# Reading a minibinder's interface with glutaredoxin

A tyrosine stands out on the surface of this bacterial glutaredoxin, offering both a ring to pack against and a hydroxyl for hydrogen bonding. Nearby runs a helix that mixes acidic and nonpolar side chains.

The target: MTVRMYCTDTCPYCARAERLLRGKGVAIDKIRVDLAPERYEEMTRLTRRHTVPQIFIGERHVGGFDDLVELDMDGGLDPLLMPLLEDRDAAR

The starting minibinder, 88 residues long: SRELEKRLYRIMRRFRERYRDLAYEISKRVKDPGEAERVFMEFDAKLEEAYAEAVKNGGDPKDFEKRLAEIDEEHRRKQEEVLRRDPR

Predicted complex (target, then binder):
């Protein structure tokens, strides 16, 4: 289970989303849609959205940057990330 | 307050989505879609500035929304100009 983010290299919102998630202590699997057109098509198929970033935590589609920020502001992000952080602690 | 900050954010998000949608539609109708994107980014920066100021000053949501509507009107005029100057 990982955090996956569909992104481009030059997207300011992708950089901001990455900074937020890394601040929570999680690793991010970045999927570069600017390097592979089939990954952009994959993103639009899975999310029905045409913009980056698109963020998944495990099976859950969180949405884009604004969705991530609102989820965090509402206190819902930390519980979703908890299993990833607990796995790190257990491996010690 | 935390609740005020969230309410202001949701207002800003609503306008950001409108700006992005307009820029996307314009980008499909022009020869150089990069200009529509540059205009969007310029006005998105204005949204972020207005949001940060409103949060800092405890701004009234109705006043904030009015300010964002003014920025929205200017963005729309600039995007219409982009379309007029570079139609596909």
């Amino acid at each position: 289970m990982t955090v996956r983010m569909y992104c481009t290299d030059t997207c300011p919102y992708c950089a901001r989303a990455e900074r937020l998630l890394r601040g929570k202590g999680v690793a991010i699997d970045k999927i570069r849609v600017d390097l592979a057109p089939e990954r952009y098509e994959e993103m639009t198929r899975l999310t029905r959205r045409h913009t980056v970033p698109q963020i998944f935590i495990g099976e859950r589609h969180v949405g884009g940057f604004d969705d991530l920020v609102e989820l965090d502001m509402d206190g819902g992000l930390d519980p979703l990330l908890m299993p990833l952080l607990e796995d790190r602690d257990a491996a010690r | 307050s935390r609740e005020l900050e969230k309410r202001l954010y949701r207002i800003m998000r609503r306008f950001r989505e409108r700006y992005r949608d307009l820029a996307y539609e314009i980008s499909k109708r022009v020869k150089d879609p990069g200009e529509a994107e540059r205009v969007f980014m310029e006005f998105d920066a204005k949204l972020e500035e207005a949001y940060a100021e409103a949060v800092k000053n405890g701004g009234d949501p109705k006043d904030f929304e009015k300010r964002l509507a003014e920025i929205d009107e200017e963005h729309r005029r600039k995007q219409e100009e982009v379309l007029r100057r570079d139609p596909r």

All structures and outcomes here are computed, not measured in an experiment.

The binder's first helix lies along target Asp66, Asp67, Val69, Glu70, Met73 and Asp74 and reaches a loop bearing target His50 and Thr51. Its second helix faces target Pro12, Tyr13 and Arg16. Each round modifies the baseline, the best design so far, and replacements carry forward only where stated.

## Round 1

Binder Lys6 touches target Met73 and pairs with Asp74, while binder Arg13 forms salt bridges with target Asp67 and Glu70. Do Lys6 to Tyr and Arg13 to Met disrupt association?

Yes, predicted association is severely disrupted, and no reliable pose emerges. Removing positive charges opposite an acidic helix is a likely cause.

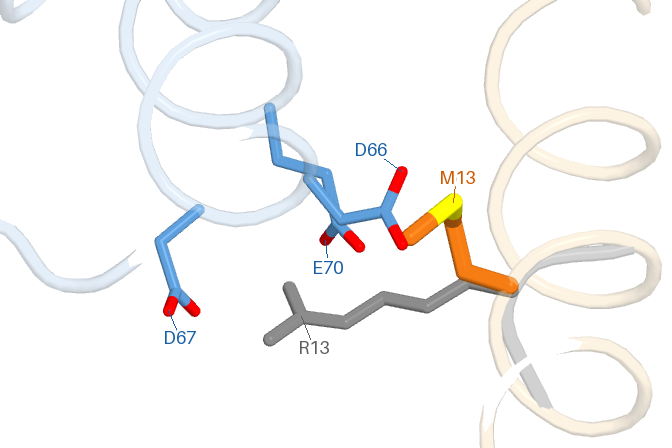
Arg13 to Met is overlaid on the earlier pose, with the old side chain gray, the new one orange, and target Asp66, Asp67 and Glu70 blue. The close-ups each come from a single predicted structure, whose polar contacts are dashed; some don't hold up in repeat predictions, and the text doesn't count them.

## Round 2

Besides its salt bridges, binder Arg13 sits near the like-charged target Arg49. On the second helix, binder Asp44 hydrogen-bonds to target Tyr13. Do Arg13 to Lys and Asp44 to Ser leave binding better or worse?

Better, by prediction, and both enter the baseline. Lysine keeps the salt bridges without approaching target Arg49, and serine keeps the hydrogen bond. Reduced repulsion may help, although binder Glu17 now lies near target Asp67.

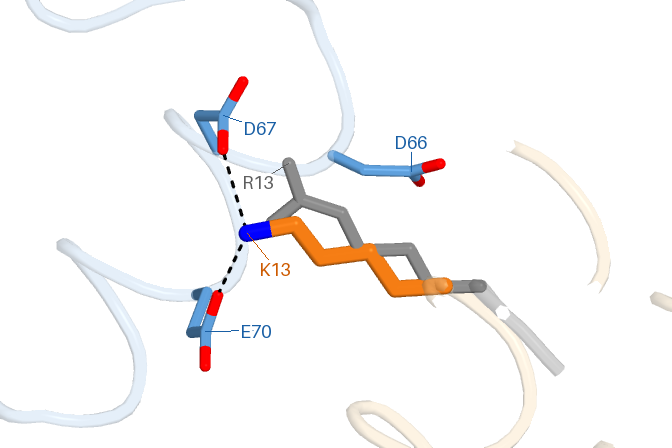
Arg13 to Lys appears beside target Asp66, Asp67 and Glu70.

## Round 3

Binder Tyr24 rests against target His50, and binder Met41 against target Pro12 and Tyr13. How do Tyr24 to Gln and Met41 to Gly affect the design?

It probably underperforms the baseline by a wide margin. Glutamine only grazes the target loop and glycine makes no lasting contact, suggesting that the lost packing matters.

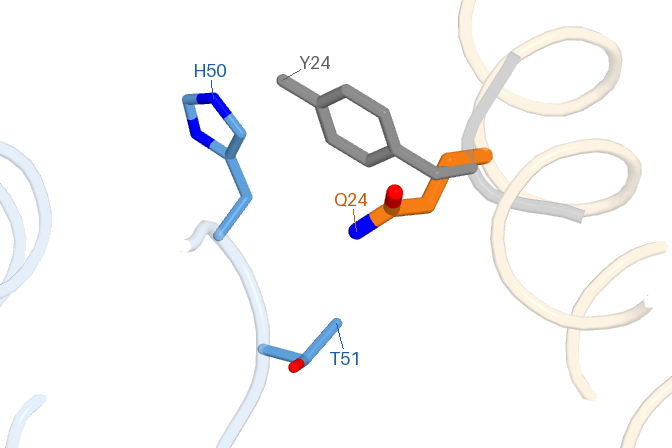
Tyr24 to Gln appears beside target His50 and Thr51.

## Round 4

Binder Tyr9 hydrogen-bonds to target Asp66 and covers Val69 and Met73. Binder Arg16 hydrogen-bonds to target Tyr13 and pairs with Asp66. What do Tyr9 to Lys and Arg16 to Val do to binding?

Predicted binding becomes much weaker, and the binder cannot be placed with confidence. Lysine presumably cannot match the ring's packing, nor valine the arginine's reach and charge.

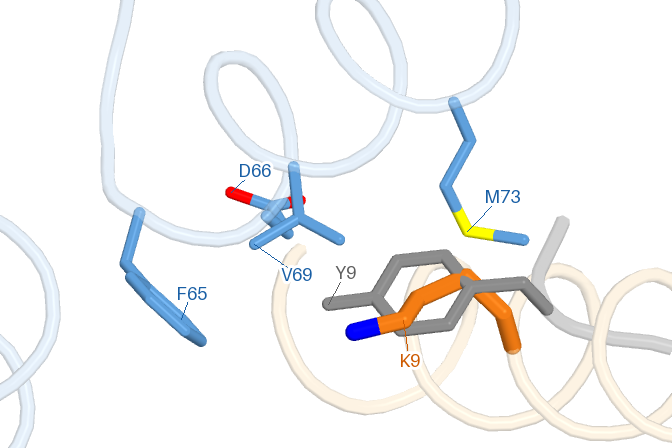
Tyr9 to Lys is shown with target Phe65, Asp66, Val69 and Met73.

## Round 5

Binder Tyr9 lies against target Asp66, Val69 and Met73, while binder Glu48 links to target Tyr13 and Arg16. Does the variant with Tyr9 to Glu and Glu48 to Trp lose affinity?

Yes, predicted affinity falls steeply, leaving no dependable pose. Glutamate would put a negative charge beside target Asp66, and tryptophan cannot form a salt bridge.

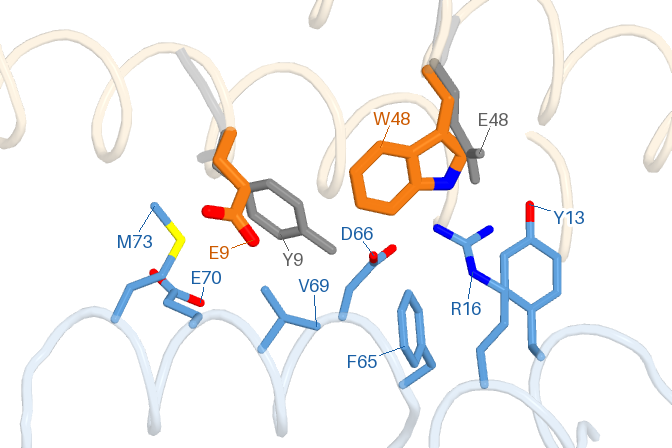
Tyr9 to Glu and Glu48 to Trp are overlaid on the earlier pose near target Tyr13, Arg16, Asp66, Val69 and Met73.

## Round 6

Binder Lys13 pairs with target Asp67 and Glu70, and binder Tyr24 touches target His50. Is binding weaker or stronger with Lys13 to Arg and Tyr24 to His?

Weaker, as modelled. Arginine retains the salt bridges, but the smaller histidine ring loses its hold on the loop, which may explain the decline.

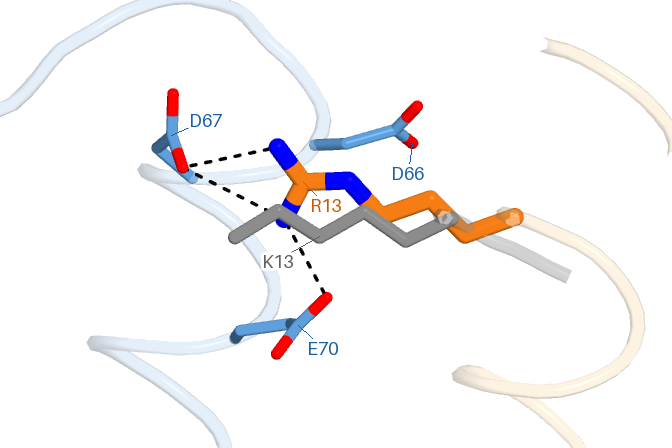
Lys13 to Arg is shown with target Asp66, Asp67 and Glu70.

## Round 7

Binder Tyr9 and Arg16 both engage target Asp66, and the arginine also hydrogen-bonds to target Tyr13. Do Tyr9 to Trp and Arg16 to Tyr disrupt association?

Yes, computed association suffers greatly. Tryptophan spreads over the acidic helix and hydrogen-bonds to the backbone of target Asp66. The new tyrosine touches target Tyr13 and Asp66 without the arginine's polar links, and binder Ser44 loses its hydrogen bond. Packing alone seems a poor substitute.

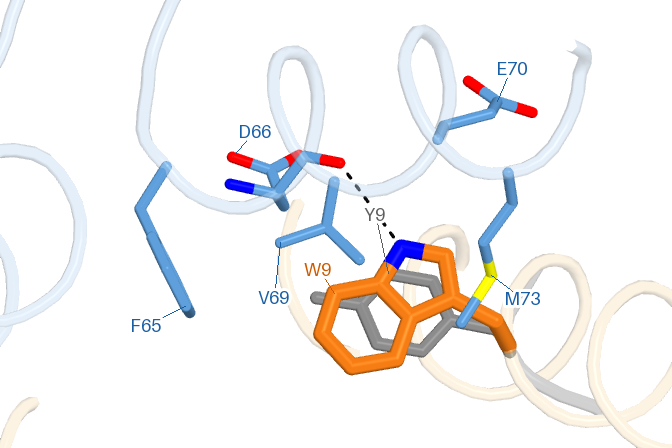
Tyr9 to Trp appears among target Phe65, Asp66, Val69, Glu70 and Met73.

## Round 8

Binder Arg16 forms a salt bridge with target Asp66, as binder Glu48 does with target Arg16. Do Arg16 to Asp and Glu48 to Asp leave binding better or worse?

Far worse, by prediction, with no trustworthy pose. The charge reversal opposite target Asp66 is the likelier culprit, since the other replacement only shortens an acid.

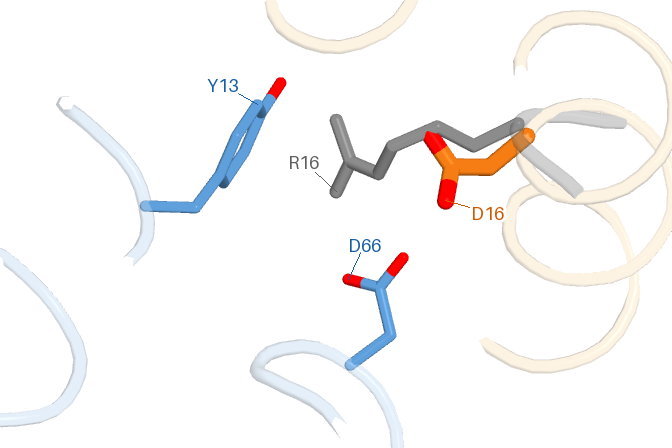
Arg16 to Asp is overlaid on the earlier pose beside target Tyr13 and Asp66.

## Round 9

Binder Tyr9 and Arg16 both make polar contact with target Asp66. How does the design fare with Tyr9 to Glu and Arg16 to Tyr?

It probably falls far below the baseline, and its placement is uncertain. Target Asp66 would lose a positive partner and gain a negative neighbour, a plausible reason for the drop.

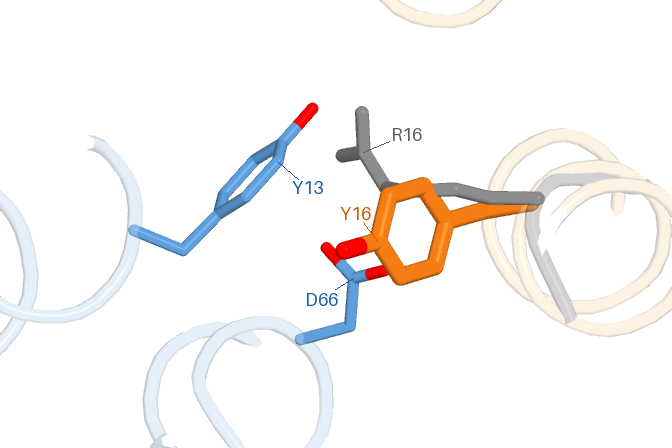
Arg16 to Tyr is overlaid on the earlier pose beside target Tyr13 and Asp66.

## Round 10

Binder Arg10 pairs with target Glu70 and Asp74, and binder Lys13 with target Asp67 and Glu70. What follows from Arg10 to Ala and Lys13 to Ile?

Predicted binding becomes weaker. Alanine hardly reaches target Glu70, and isoleucine merely leans on target Asp66. The pose survives, but the missing salt bridges are probably costly.

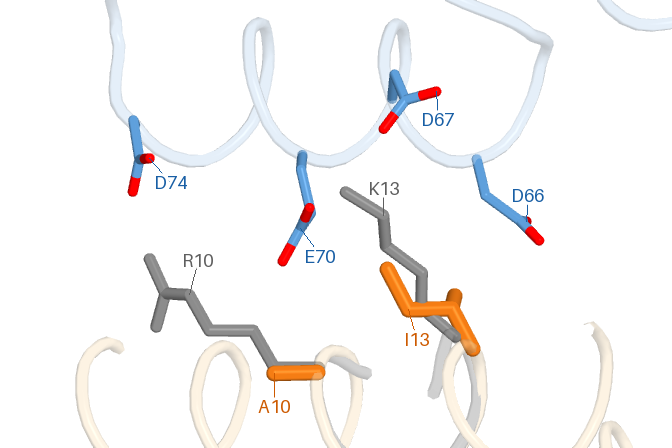
Arg10 to Ala and Lys13 to Ile face target Asp66, Asp67, Glu70 and Asp74.

## Round 11

Binder Tyr9 hydrogen-bonds to target Asp66, and binder Glu17 lies near target Asp67. Do Tyr9 to Phe and Glu17 to Ala cost affinity?

No, predicted affinity rises, and both join the baseline. Phenylalanine gives up the hydrogen bond but nestles against target Asp66, Val69, Glu70 and Met73. Alanine makes no lasting contact and removes an acid from beside another acid. Either packing or reduced repulsion could account for the gain.

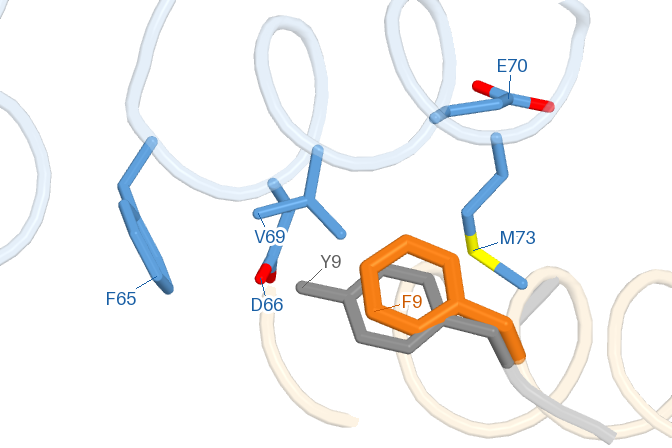
Tyr9 to Phe appears among target Phe65, Asp66, Val69, Glu70 and Met73.

## Round 12

Binder Tyr24 touches target His50, and binder Glu48 pairs with target Arg16. Is binding weaker or stronger with Tyr24 to Phe and Glu48 to Trp?

Much weaker, as modelled. Phenylalanine still meets target His50, while tryptophan trades the salt bridge for contact with target Tyr13 and Phe65. That trade looks unfavourable, though the missing hydroxyl may also matter.

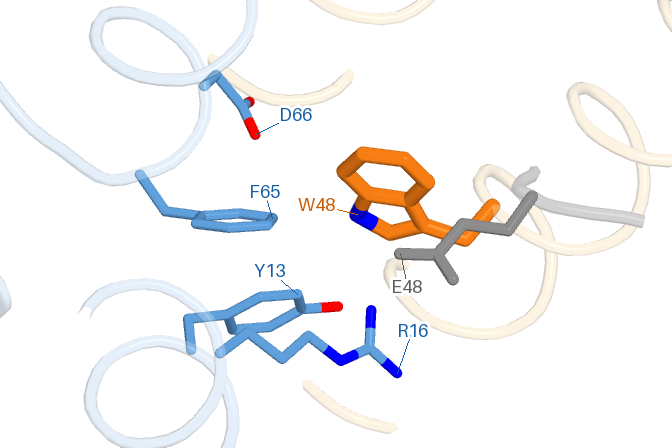
Glu48 to Trp is shown with target Tyr13, Arg16, Phe65 and Asp66.

## Round 13

Binder Phe9 covers target Val69 and Met73, and binder Lys13 pairs with target Asp67 and Glu70. Do Phe9 to Tyr and Lys13 to Arg disrupt association?

Yes, predicted association drops sharply. Yet tyrosine regains its hydrogen bond to target Asp66 and arginine keeps the salt bridges, so the contacts do not explain the loss.

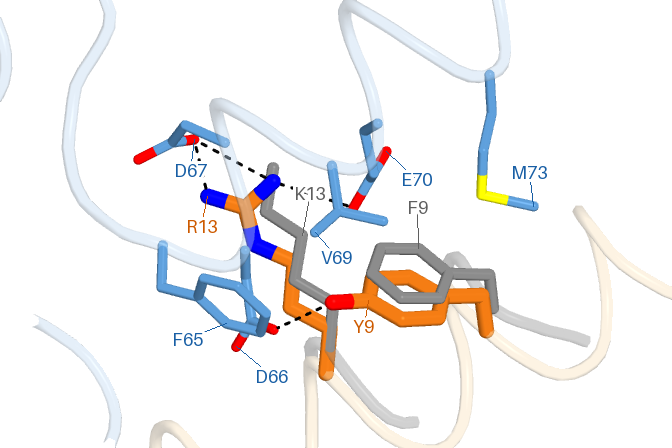
Phe9 to Tyr and Lys13 to Arg face target Asp66, Asp67, Val69, Glu70 and Met73.

## Round 14

Binder Arg16 links target Tyr13 and Asp66, while binder Arg20 rests on target Thr51. Do Arg16 to Glu and Arg20 to Ser leave binding better or worse?

Far worse, by prediction, and the pose is unresolved. Glutamate likely repels target Asp66, and serine may be too short to reach the loop.

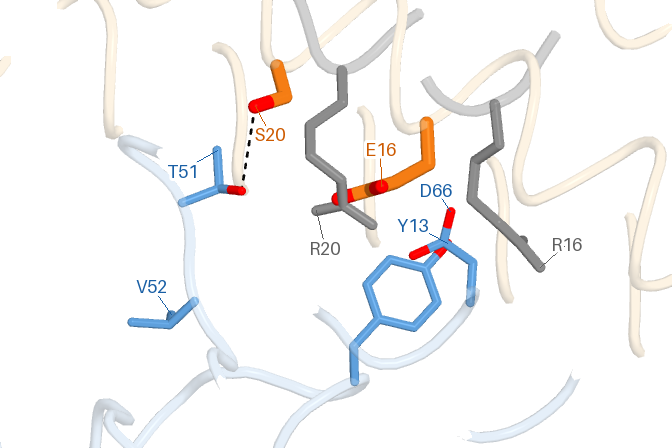
Arg16 to Glu and Arg20 to Ser appear with target Tyr13, Thr51, Val52 and Asp66.

## Round 15

The same binder arginines touch target Tyr13, Asp66 and Thr51. How do Arg16 to Met and Arg20 to His affect the design?

It probably trails the baseline badly and has no reliable pose. No acid is introduced here, so losing the arginines' charge and contacts appears damaging in itself.

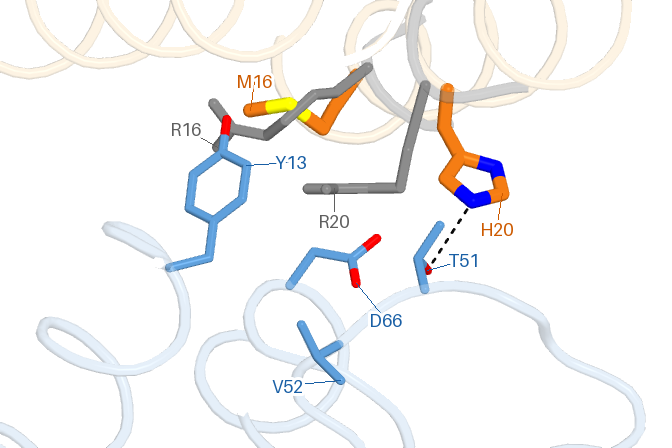
Arg16 to Met and Arg20 to His appear with target Tyr13, Thr51, Val52 and Asp66.

## Round 16

Binder Tyr19, on the first helix, has no consistent target contact, while binder Glu48 pairs with target Arg16. What do Tyr19 to Met and Glu48 to Asp do to binding?

Predicted binding becomes stronger, and both enter the baseline. Methionine likewise makes no lasting contact. Aspartate keeps the salt bridge and adds a hydrogen bond to target Tyr13, against which binder Ser44 now packs. The shorter acid may fit better, though an indirect effect of methionine remains possible.

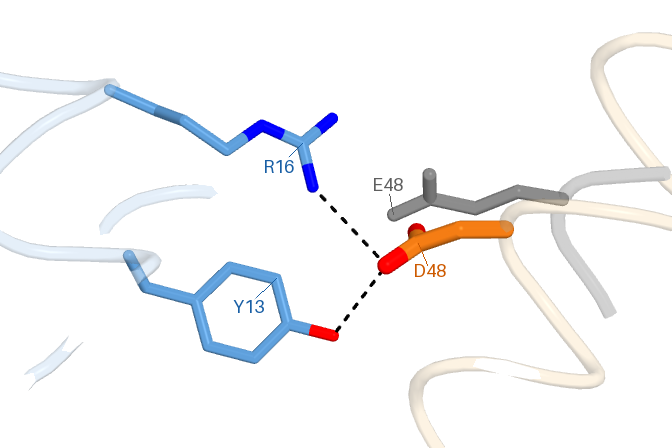
Glu48 to Asp is shown beside target Tyr13 and Arg16.

## Round 17

Binder Lys13 pairs with target Asp67 and Glu70, and binder Tyr24 now hydrogen-bonds to target His50 as well as touching it. Does the variant with Lys13 to Asn and Tyr24 to Thr lose affinity?

Yes, a large loss is predicted, with no clear placement. These short, neutral side chains probably forfeit both the salt bridges and the loop contact.

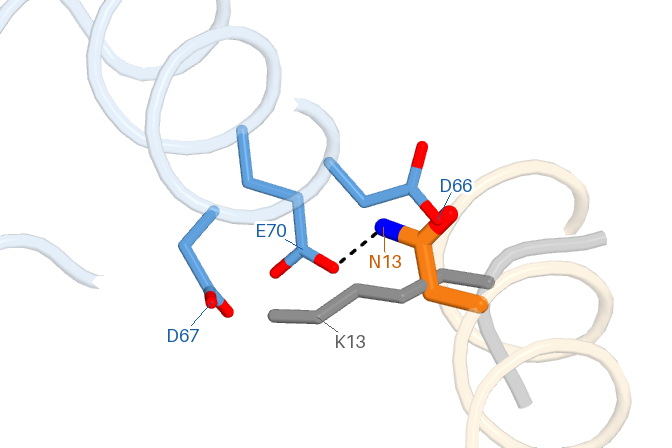
Lys13 to Asn appears beside target Asp66, Asp67 and Glu70.

## Round 18

Binder Phe9 lies against target Asp66, Val69, Glu70 and Met73, and binder Ser44 hydrogen-bonds to target Tyr13. Is binding weaker or stronger with Phe9 to Tyr and Ser44 to Asp?

Much weaker, as computed. Tyrosine hydrogen-bonds to target Asp66 but leaves Glu70. Aspartate keeps serine's contacts, while binder Met41 slips off target Tyr13. These small shifts hardly explain so large a loss, though the cost of burying more polar groups may contribute.

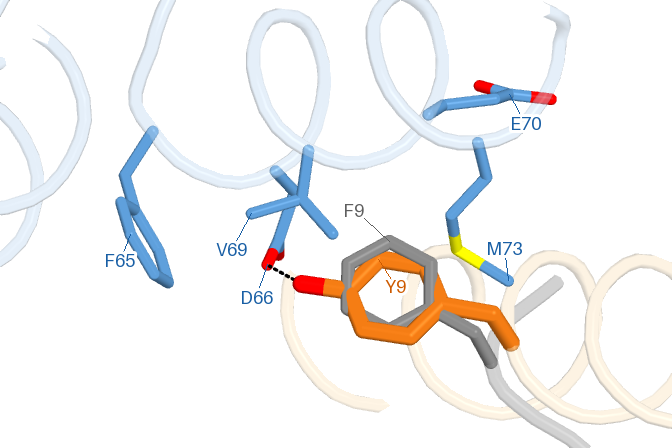
Phe9 to Tyr appears among target Phe65, Asp66, Val69, Glu70 and Met73.

## Round 19

Binder Lys6 touches target Met73 and pairs with Asp74, while binder Lys13 pairs with target Asp67 and Glu70. Do Lys6 to Ile and Lys13 to Tyr disrupt association?

Yes, predicted association weakens. Isoleucine still touches target Met73, and the new tyrosine lies against target Asp66 and hydrogen-bonds to Asp67. These neutral contacts apparently do not repay the lost salt bridges.

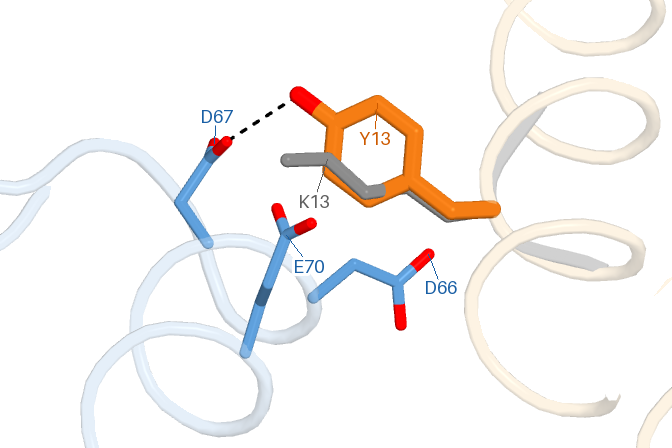
Lys13 to Tyr is shown with target Asp66, Asp67 and Glu70.

## What this target wants

The best design comes from round 16 and is predicted to bind far better than the start. It carries Tyr9 to Phe, Arg13 to Lys, Glu17 to Ala, Tyr19 to Met, Asp44 to Ser and Glu48 to Asp.

Its sequence: SRELEKRLFRIMKRFRARMRDLAYEISKRVKDPGEAERVFMEFSAKLDEAYAEAVKNGGDPKDFEKRLAEIDEEHRRKQEEVLRRDPR

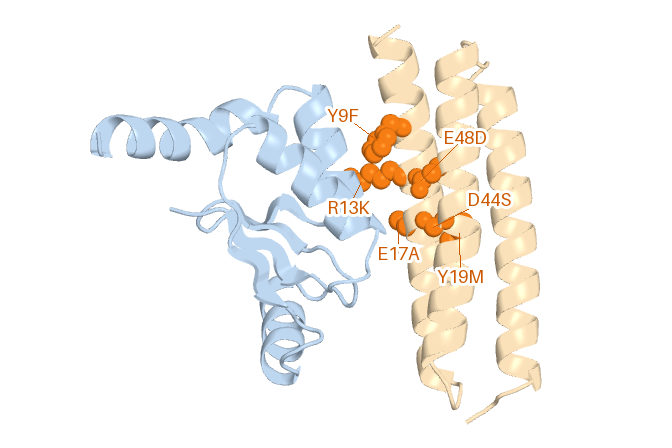
The final complex shows the target in pale blue and the binder in pale orange, with side chains that differ from the start as orange spheres.

Because replacements come in pairs, preferences at single positions are inferences. Along the target's acidic helix, the predictions favour positive binder residues: Lys6, Arg10, Lys13 and especially Arg16, which joins target Tyr13 to Asp66. Every variant replacing that arginine fares far worse. They also favour binder Phe9 over target Val69 and Met73, and an uncharged alanine at binder position 17.

Around target Pro12, Tyr13 and Arg16, the favoured binder set is Met41 for packing, a small hydrogen-bonding Ser44 and a short acidic Asp48. Binder Arg20 and Tyr24 supply the reach to the target loop.

The predictions argue against acids facing target Asp66, neutral substitutes for the salt-bridging residues, tryptophan at binder position 48, and smaller side chains at binder positions 24 and 41.